The target was a DUF6972 domain-containing protein from Cyanophyceae.

Target sequence: MSLENLARNDQRYIDRHLRGTQQMQRELSRTGSADVFVDEAMLRWVEQKLLQNVIFTGRVRGADQYGYLFNDVIGYRIDLKGSEIPLCYGELKIKDGRYHAIPRTKASY

Starting antibody Fv, numbered sequentially along each chain: VH: QVQLKESGPGLVAPSQSLSITCTVSGFSLSSYVVNWIRQPPGKGLEWLGMITVHGSTTYNSALKSRLSITKDNSKSQVFLKMNSLQTDDTARYYCAREAIDDFAFEALDYWGQGTLVTVSA VL: DIQMTQTTSSLSASLGDRVTISCRASHDIDKSLNWYQQKPDGTLKLLIYYANALDSGVPSRFSGSGSGTDYSLTISNLEQEDVATYFCQQFVTWTHTFGGGTKLEIK

This is the structural model for those sequences.
């Protein structure tokens, strides 16, 4: 399945998944954890891989979801104590012609 | 079948304390932030405060000295307590959850029906 | 503290009309704004998040727009079920501040 003519989502959706951003810190404080890519280069690489190799996993709140379990660590889940666990699952969310990627442990629902 | 339901005393005398329970179902309080909002008759919505998944709280600064929000994750309940009630605390009190979905994050996606609390002698 | 202002508290319109409800923030909120519908029975529902994104199940005749301090909700082709009070709400700060609401009635 081809996902043509998509644009990246607004920066706030992307920033939430980058270490040290205001959006990341806001999620960490509210929910007790934040899921971040290793760095921006990894985020961009995962975006492109998911756009090229989509596996539909579902639809949540009007957004289509696609995912892939990578063979290597793509990100970390950070908790309030600063502990981190590795994440290897990349998820692409698409709504209204816009996309962004999220590192996870597994498909979200 | 996400649901929130407020249960409160109905009628309370001035100077007493208010206790309202928000009972939730269809989601876990270990994963979602819950907010409290009130609406005096004929007026708008006033945010009271919220409790994070790990139990930290933030309150409306004008009401902070009178408010306490706690929860019991195992009972699926969030509690609002307000001290030193006056007649202008008469309102419909709502609990609402925050979305955790990446697109709608923090939006109040599900609300209880609200419970009317009247403060009157 | 960010103050949210809806200067129009009440609005009357006819079925099929296009109406616009305004919301202004005291500070730049960078589209960190939601819209809620309160039906006459008191029931509240999320309509629009992040200024312009429709929540799932919201009719396409609703739309949101704006940036900076100025935002609006537009309802095209007004229907009887749209009789409600509409609230904007900012989420830039840890606190969630609501506008005063705009009550919409059908003539």
């Amino acid at each position: 399945m081809s996902l043509e003519n998509l644009a990246r989502n607004d920066q706030r959706y992307i920033d939430r998944h980058l270490r040290g951003t205001q959006q990341m810190q806001r999620e960490l404080s509210r929910t007790g954890s934040a899921d971040v890519f290793v760095d921006e280069a990894m985020l961009r690489w995962v975006e492109q891989k998911l756009l090229q190799n989509v596996i539909f996993t579902g639809r949540v709140r009007g957004a289509d979801q696609y995912g892939y379990l990578f063979n290597d660590v793509i990100g970390y889940r950070i908790d309030l104590k600063g502990s981190e666990i590795p994440l290897c699952y990349g998820e692409l969310k698409i709504k209204d012609g816009r996309y962004h990627a999220i590192p996870r442990t597994k498909a979200s629902y | 079948q996400v649901q929130l339901k407020e249960s409160g005393p109905g009628l309370v005398a001035p100077s007493q304390s208010l206790s309202i329970t928000c009972t939730v179902s269809g989601f876990s309080l270990s994963s979602y932030v819950v907010n409290w909002i009130r609406q005096p008759p004929g007026k708008g919505l006033e945010w009271l405060g919220m409790i994070t998944v790990h139990g930290s709280t933030t309150y409306n600064s004008a009401l902070k000295s009178r408010l306490s929000i706690t929860k019991d994750n195992s009972k699926s309940q969030v509690f609002l307590k307000m001290n030193s009630l006056q007649t202008d605390d008469t309102a419909r009190y709502y609990c609402a959850r925050e979305a955790i979905d990446d697109f709608a994050f923090e939006a109040l996606d599900y609300w209880g029906q609200g419970t009317l609390v009247t403060v009157s002698a | 503290d960010i103050q949210m202002t809806q200067t129009t508290s009440s609005l009357s319109a006819s079925l099929g009309d296009r109406v616009t409800i305004s919301c202004r923030a005291s500070h730049d909120i960078d589209k960190s704004l939601n819209w809620y519908q309160q039906k006459p029975d008191g029931t509240l529902k999320l309509l629009i998040y992040y200024a312009n994104a429709l929540d799932s199940g919201v009719p396409s005749r609703f739309s949101g727009s704006g940036s900076g301090t100025d935002y609006s909700l537009t309802i095209s082709n007004l229907e009887q079920e749209d009789v409600a009070t509409y609230f904007c709400q900012q989420f830039v700060t840890w606190t969630h501040t609501f506008g005063g609401g705009t009550k919409l009635e059908i003539k």

All structures and binding effects here were predicted by computation, and none was measured.

The first mutant changed D to R at heavy-chain position 102, in CDR-H3. The aspartate had formed a salt bridge with target R16, hydrogen-bonded to H17 and H100, and rested against K93 and I102. Predicted affinity decreased sharply, and the starting design remained the template. No reliable binding pose emerged, probably because arginine brought positive charge into an already basic pocket.

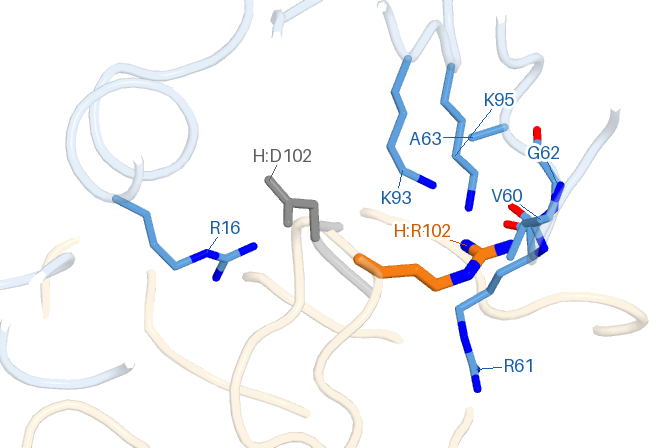
Heavy-chain D to R at position 102, laid onto the template's pose near target R16, R61 and K93, with the old side chain gray, the new one orange and target residues blue. Dashes in these pictures mark polar contacts in a single prediction; the text goes by what most predictions agree on, which may be fewer bonds.

The same aspartate, the partner of target R16, was next changed from D to E at heavy-chain position 102. Predicted affinity held steady, and the template was unchanged. Glutamate kept the salt bridge and both histidine hydrogen bonds, although the backbone bond to R16 disappeared and heavy-chain A104 lost contact with target R61. Charge seemed to matter more here than length.

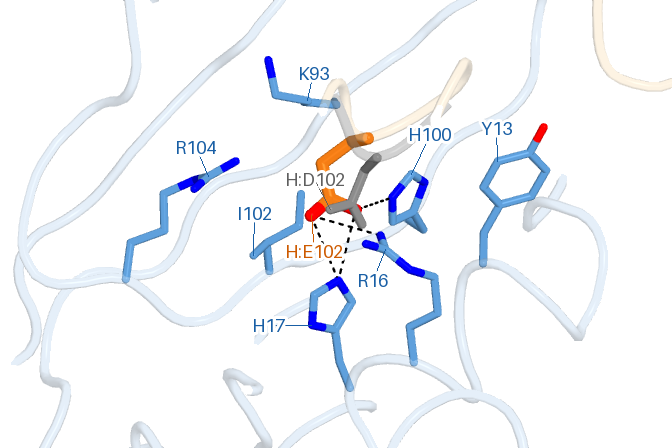
Heavy-chain D to E at position 102, with target R16, H17 and H100.

F to Y at heavy-chain position 103 altered a CDR-H3 ring that lay among target Y13, A63, K93, K95 and H100. There was little change in predicted affinity, so phenylalanine stayed. Tyrosine reproduced those contacts and the backbone hydrogen bond to Y13, but its hydroxyl found no evident partner.

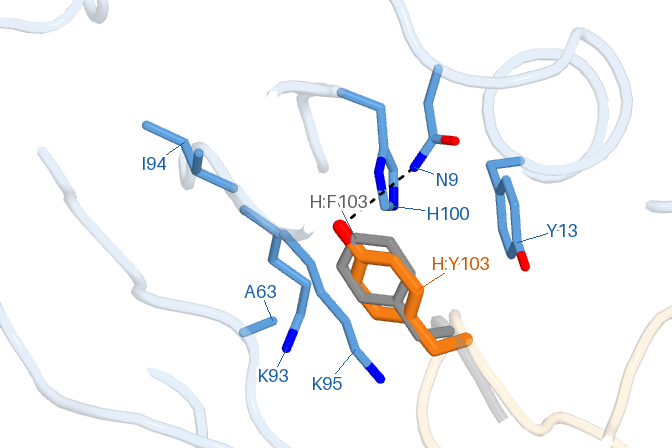
Heavy-chain F to Y at position 103, with target Y13, K93 and K95.

D to T at heavy-chain position 101 replaced a CDR-H3 residue that leaned on target R61 and formed a salt bridge with K93. The result was a large decrease in predicted affinity, and the mutation was dropped. The complex could not be modelled with confidence, suggesting that this basic patch depended on an acidic partner.

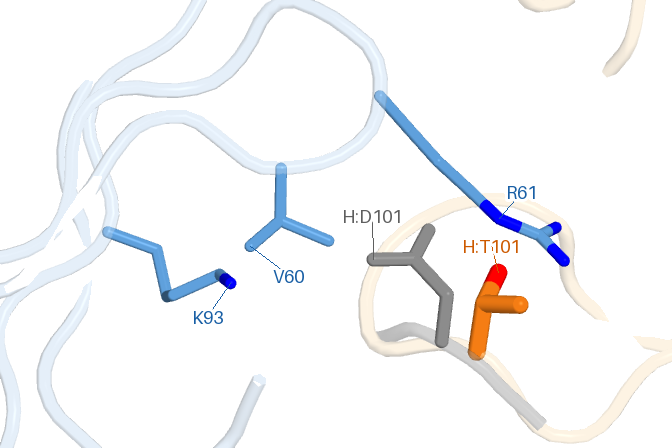
Heavy-chain D to T at position 101, with target V60, R61 and K93.

In CDR-L2, A to S at light-chain position 53 changed a residue with no consistent target contact. Predicted affinity increased, and this mutant became the template. Serine only grazed target K95 and D96. A hydroxyl may have suited that charged edge, but such faint contacts did not fully explain the gain.

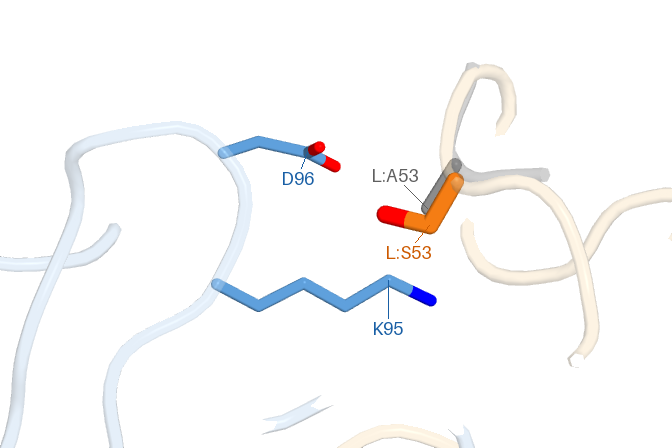
Light-chain A to S at position 53, with target K95 and D96.

Next came F to P at heavy-chain position 103, where the template's ring touched target A63, K93, K95 and H100. Predicted affinity was essentially unchanged, and proline was not adopted. It kept the backbone bond to target Y13 and sat against Y13 and K93, giving up the other contacts. Shifts elsewhere were mixed, but a new salt bridge from heavy-chain D101 to target R104 may have helped offset the losses.

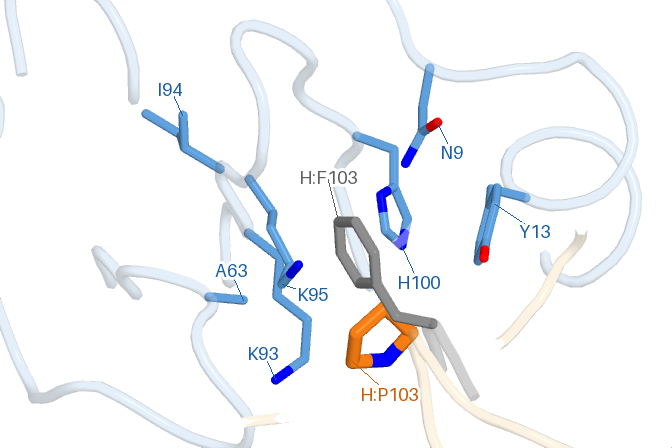
Heavy-chain F to P at position 103, with target Y13, K93 and H100.

I to L at heavy-chain position 100 reshaped a CDR-H3 side chain that just brushed target T31. With predicted affinity about level, isoleucine remained. Leucine met T31 more fully, but apparently added too little to matter.

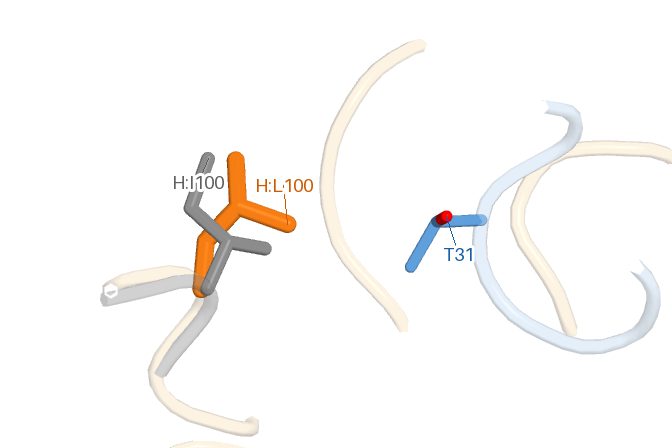
Heavy-chain I to L at position 100, with target T31.

In the framework, Y to L at light-chain position 49 replaced a tyrosine hydrogen-bonded to target K95. Predicted affinity hardly moved, and the template kept tyrosine. Leucine made only glancing contact with K95, and light-chain K31 lost its salt bridge to target D10. A new hydrogen bond between light-chain S53 and target D96 possibly compensated.

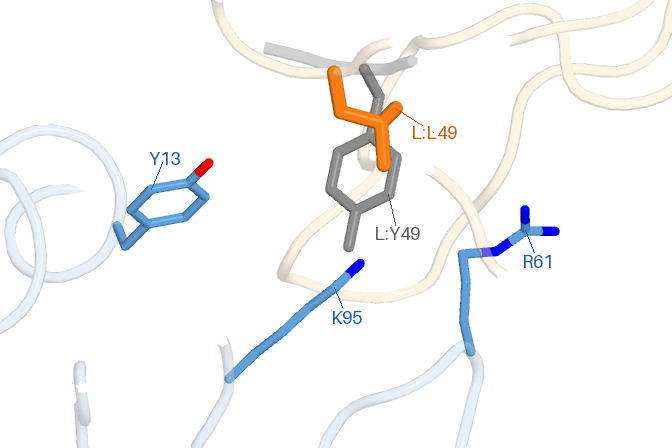
Light-chain Y to L at position 49, with target Y13, R61 and K95.

Another mutant carried S to N at light-chain position 56, where the CDR-L2 serine rested against target R61. It matched the template in predicted affinity and was set aside. Asparagine made the same contact, so either small polar residue seemed adequate.

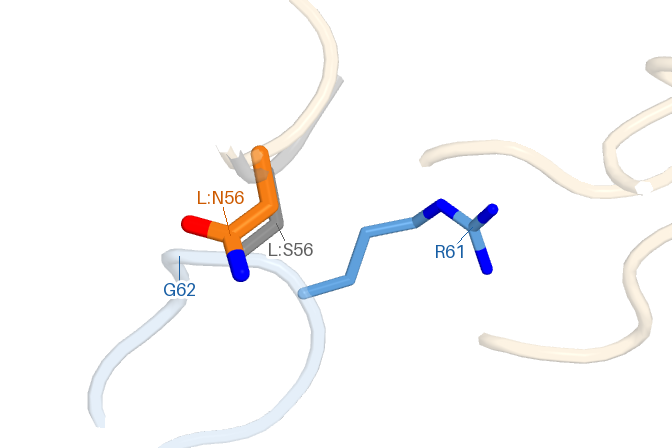
Light-chain S to N at position 56, with target R61 and G62.

V to T at heavy-chain position 33, in CDR-H1, put a hydroxyl on a side chain that lay against target R30. Predicted affinity decreased, and valine was retained. Threonine hydrogen-bonded to the R30 backbone, and heavy-chain M50 gained contact with that arginine. However, heavy-chain T52 lost its contact with R30, and heavy-chain V53 lost its backbone bond to it. The new hydrogen bond may have displaced a more useful one.

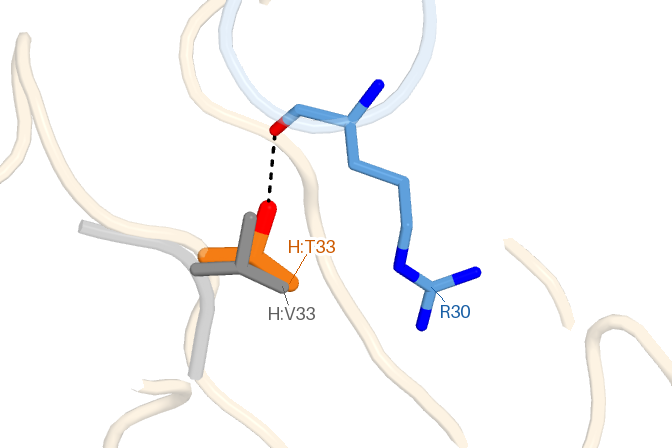
Heavy-chain V to T at position 33, with target R30.

Y to K at light-chain position 50 exchanged a CDR-L2 ring that spanned target D10, R12 and Y13. A steep decrease in predicted affinity followed, and the template stood. There was no dependable pose to inspect. Lysine probably could not replace the broad aromatic surface, and target R12 may have repelled it.

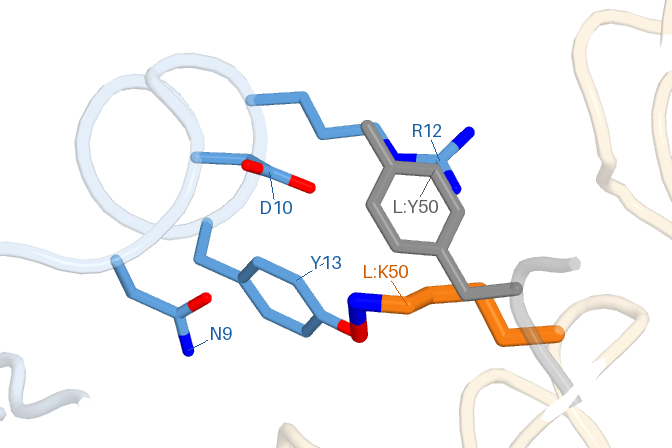
Light-chain Y to K at position 50, with target D10, R12 and Y13.

In CDR-L3, W to Y at light-chain position 94 changed the ring lying against target S29 and R30. Predicted affinity stayed much the same, leaving tryptophan in place. Tyrosine still touched R30 and hydrogen-bonded to S29, while light-chain H96 lost its hydrogen bond to target R30. The trade appeared roughly even.

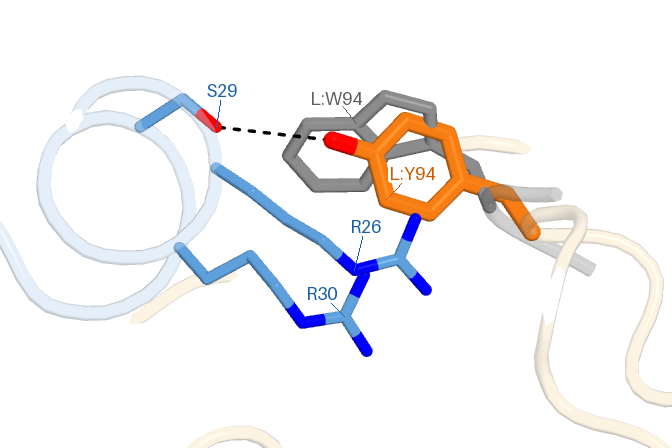
Light-chain W to Y at position 94, with target R26, S29 and R30.

F to L at heavy-chain position 103 again replaced the ring that touched target A63, K93, K95 and H100. This brought an increase in predicted affinity, and leucine joined light-chain S53 in the template. It gave up target A63 but kept the other contacts and the backbone bond to Y13, and it also nestled against Y13. Proline had reached Y13 too, but without K95 and H100. Leucine may simply have fitted best, though the contacts did not show why it outdid tyrosine.

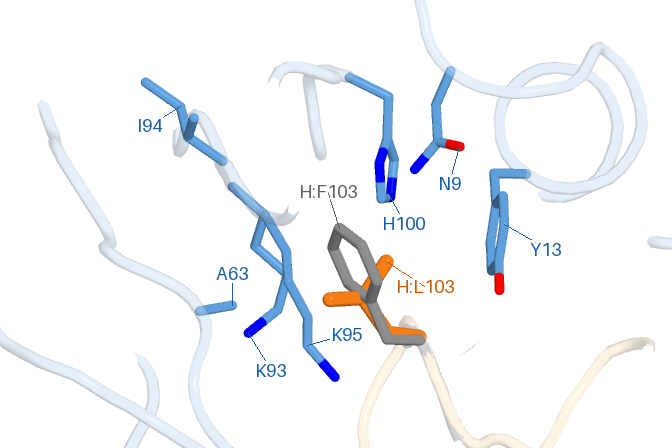
Heavy-chain F to L at position 103, with target Y13, K93, K95 and H100.

H to P at heavy-chain position 54 altered a CDR-H2 residue that touched target L80. Predicted affinity increased, making this mutant the new template. Proline kept L80 and also lay against target T31 and G32. Its compact ring probably fitted that surface more closely and may have stiffened the antibody loop.

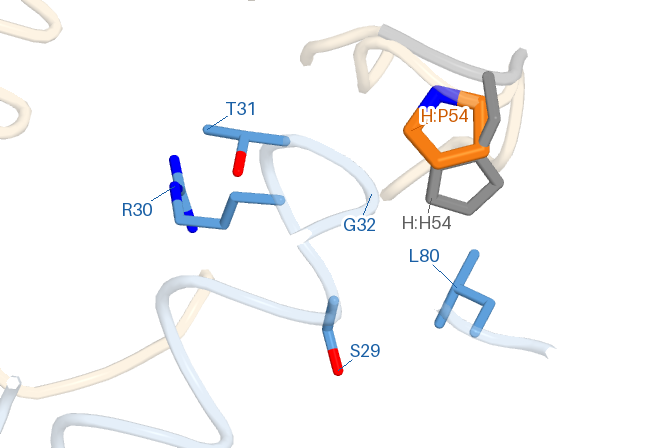
Heavy-chain H to P at position 54, with target T31, G32 and L80.

Nearby in CDR-H2, T to V at heavy-chain position 52 changed a side chain resting on target R30. No appreciable shift in predicted affinity resulted, and threonine was kept. Valine preserved the contact, and heavy-chain M50 also reached target R30. The hydroxyl therefore seemed dispensable.

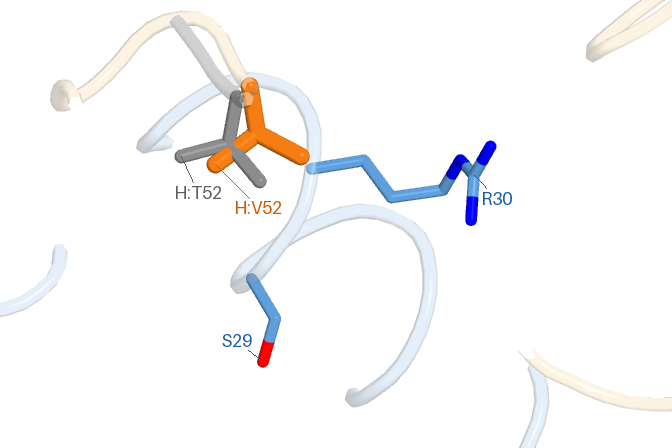
Heavy-chain T to V at position 52, with target S29 and R30.

The best design combined A to S at light-chain position 53, F to L at heavy-chain position 103 and H to P at heavy-chain position 54. Its predicted affinity was far above that of the starting antibody, and its interface was modelled with confidence.

Final sequence: VH: QVQLKESGPGLVAPSQSLSITCTVSGFSLSSYVVNWIRQPPGKGLEWLGMITVPGSTTYNSALKSRLSITKDNSKSQVFLKMNSLQTDDTARYYCAREAIDDLAFEALDYWGQGTLVTVSA VL: DIQMTQTTSSLSASLGDRVTISCRASHDIDKSLNWYQQKPDGTLKLLIYYANSLDSGVPSRFSGSGSGTDYSLTISNLEQEDVATYFCQQFVTWTHTFGGGTKLEIK

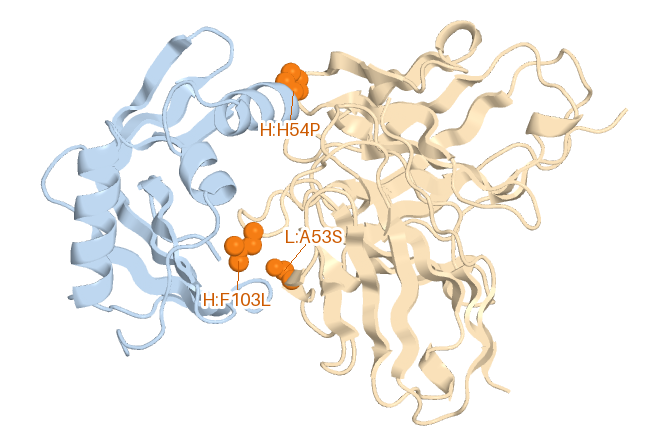
The whole final complex, with the target pale blue, the antibody pale orange and the mutated side chains as orange spheres.

Overall, the predictions favored an acidic CDR-H3 against this largely basic site, with aspartate at heavy-chain 101 facing target K93 and aspartate or glutamate at heavy-chain 102 facing target R16. Heavy-chain E98, E106 and D109, never mutated, supplied further salt bridges to the target arginines R26, R30 and R61. Around those charges, the models preferred leucine at heavy-chain 103, proline at heavy-chain 54, nonpolar valine at heavy-chain 33, tyrosine at light-chain 50 and serine at light-chain 53. The substitutions tried at heavy-chain 52 and 100 and light-chain 49, 56 and 94 made little difference. The changes to avoid, by these predictions, were losing the acid at heavy-chain 101, placing a positive charge at heavy-chain 102 or light-chain 50, and adding a hydroxyl at heavy-chain 33 beside the backbone of target R30.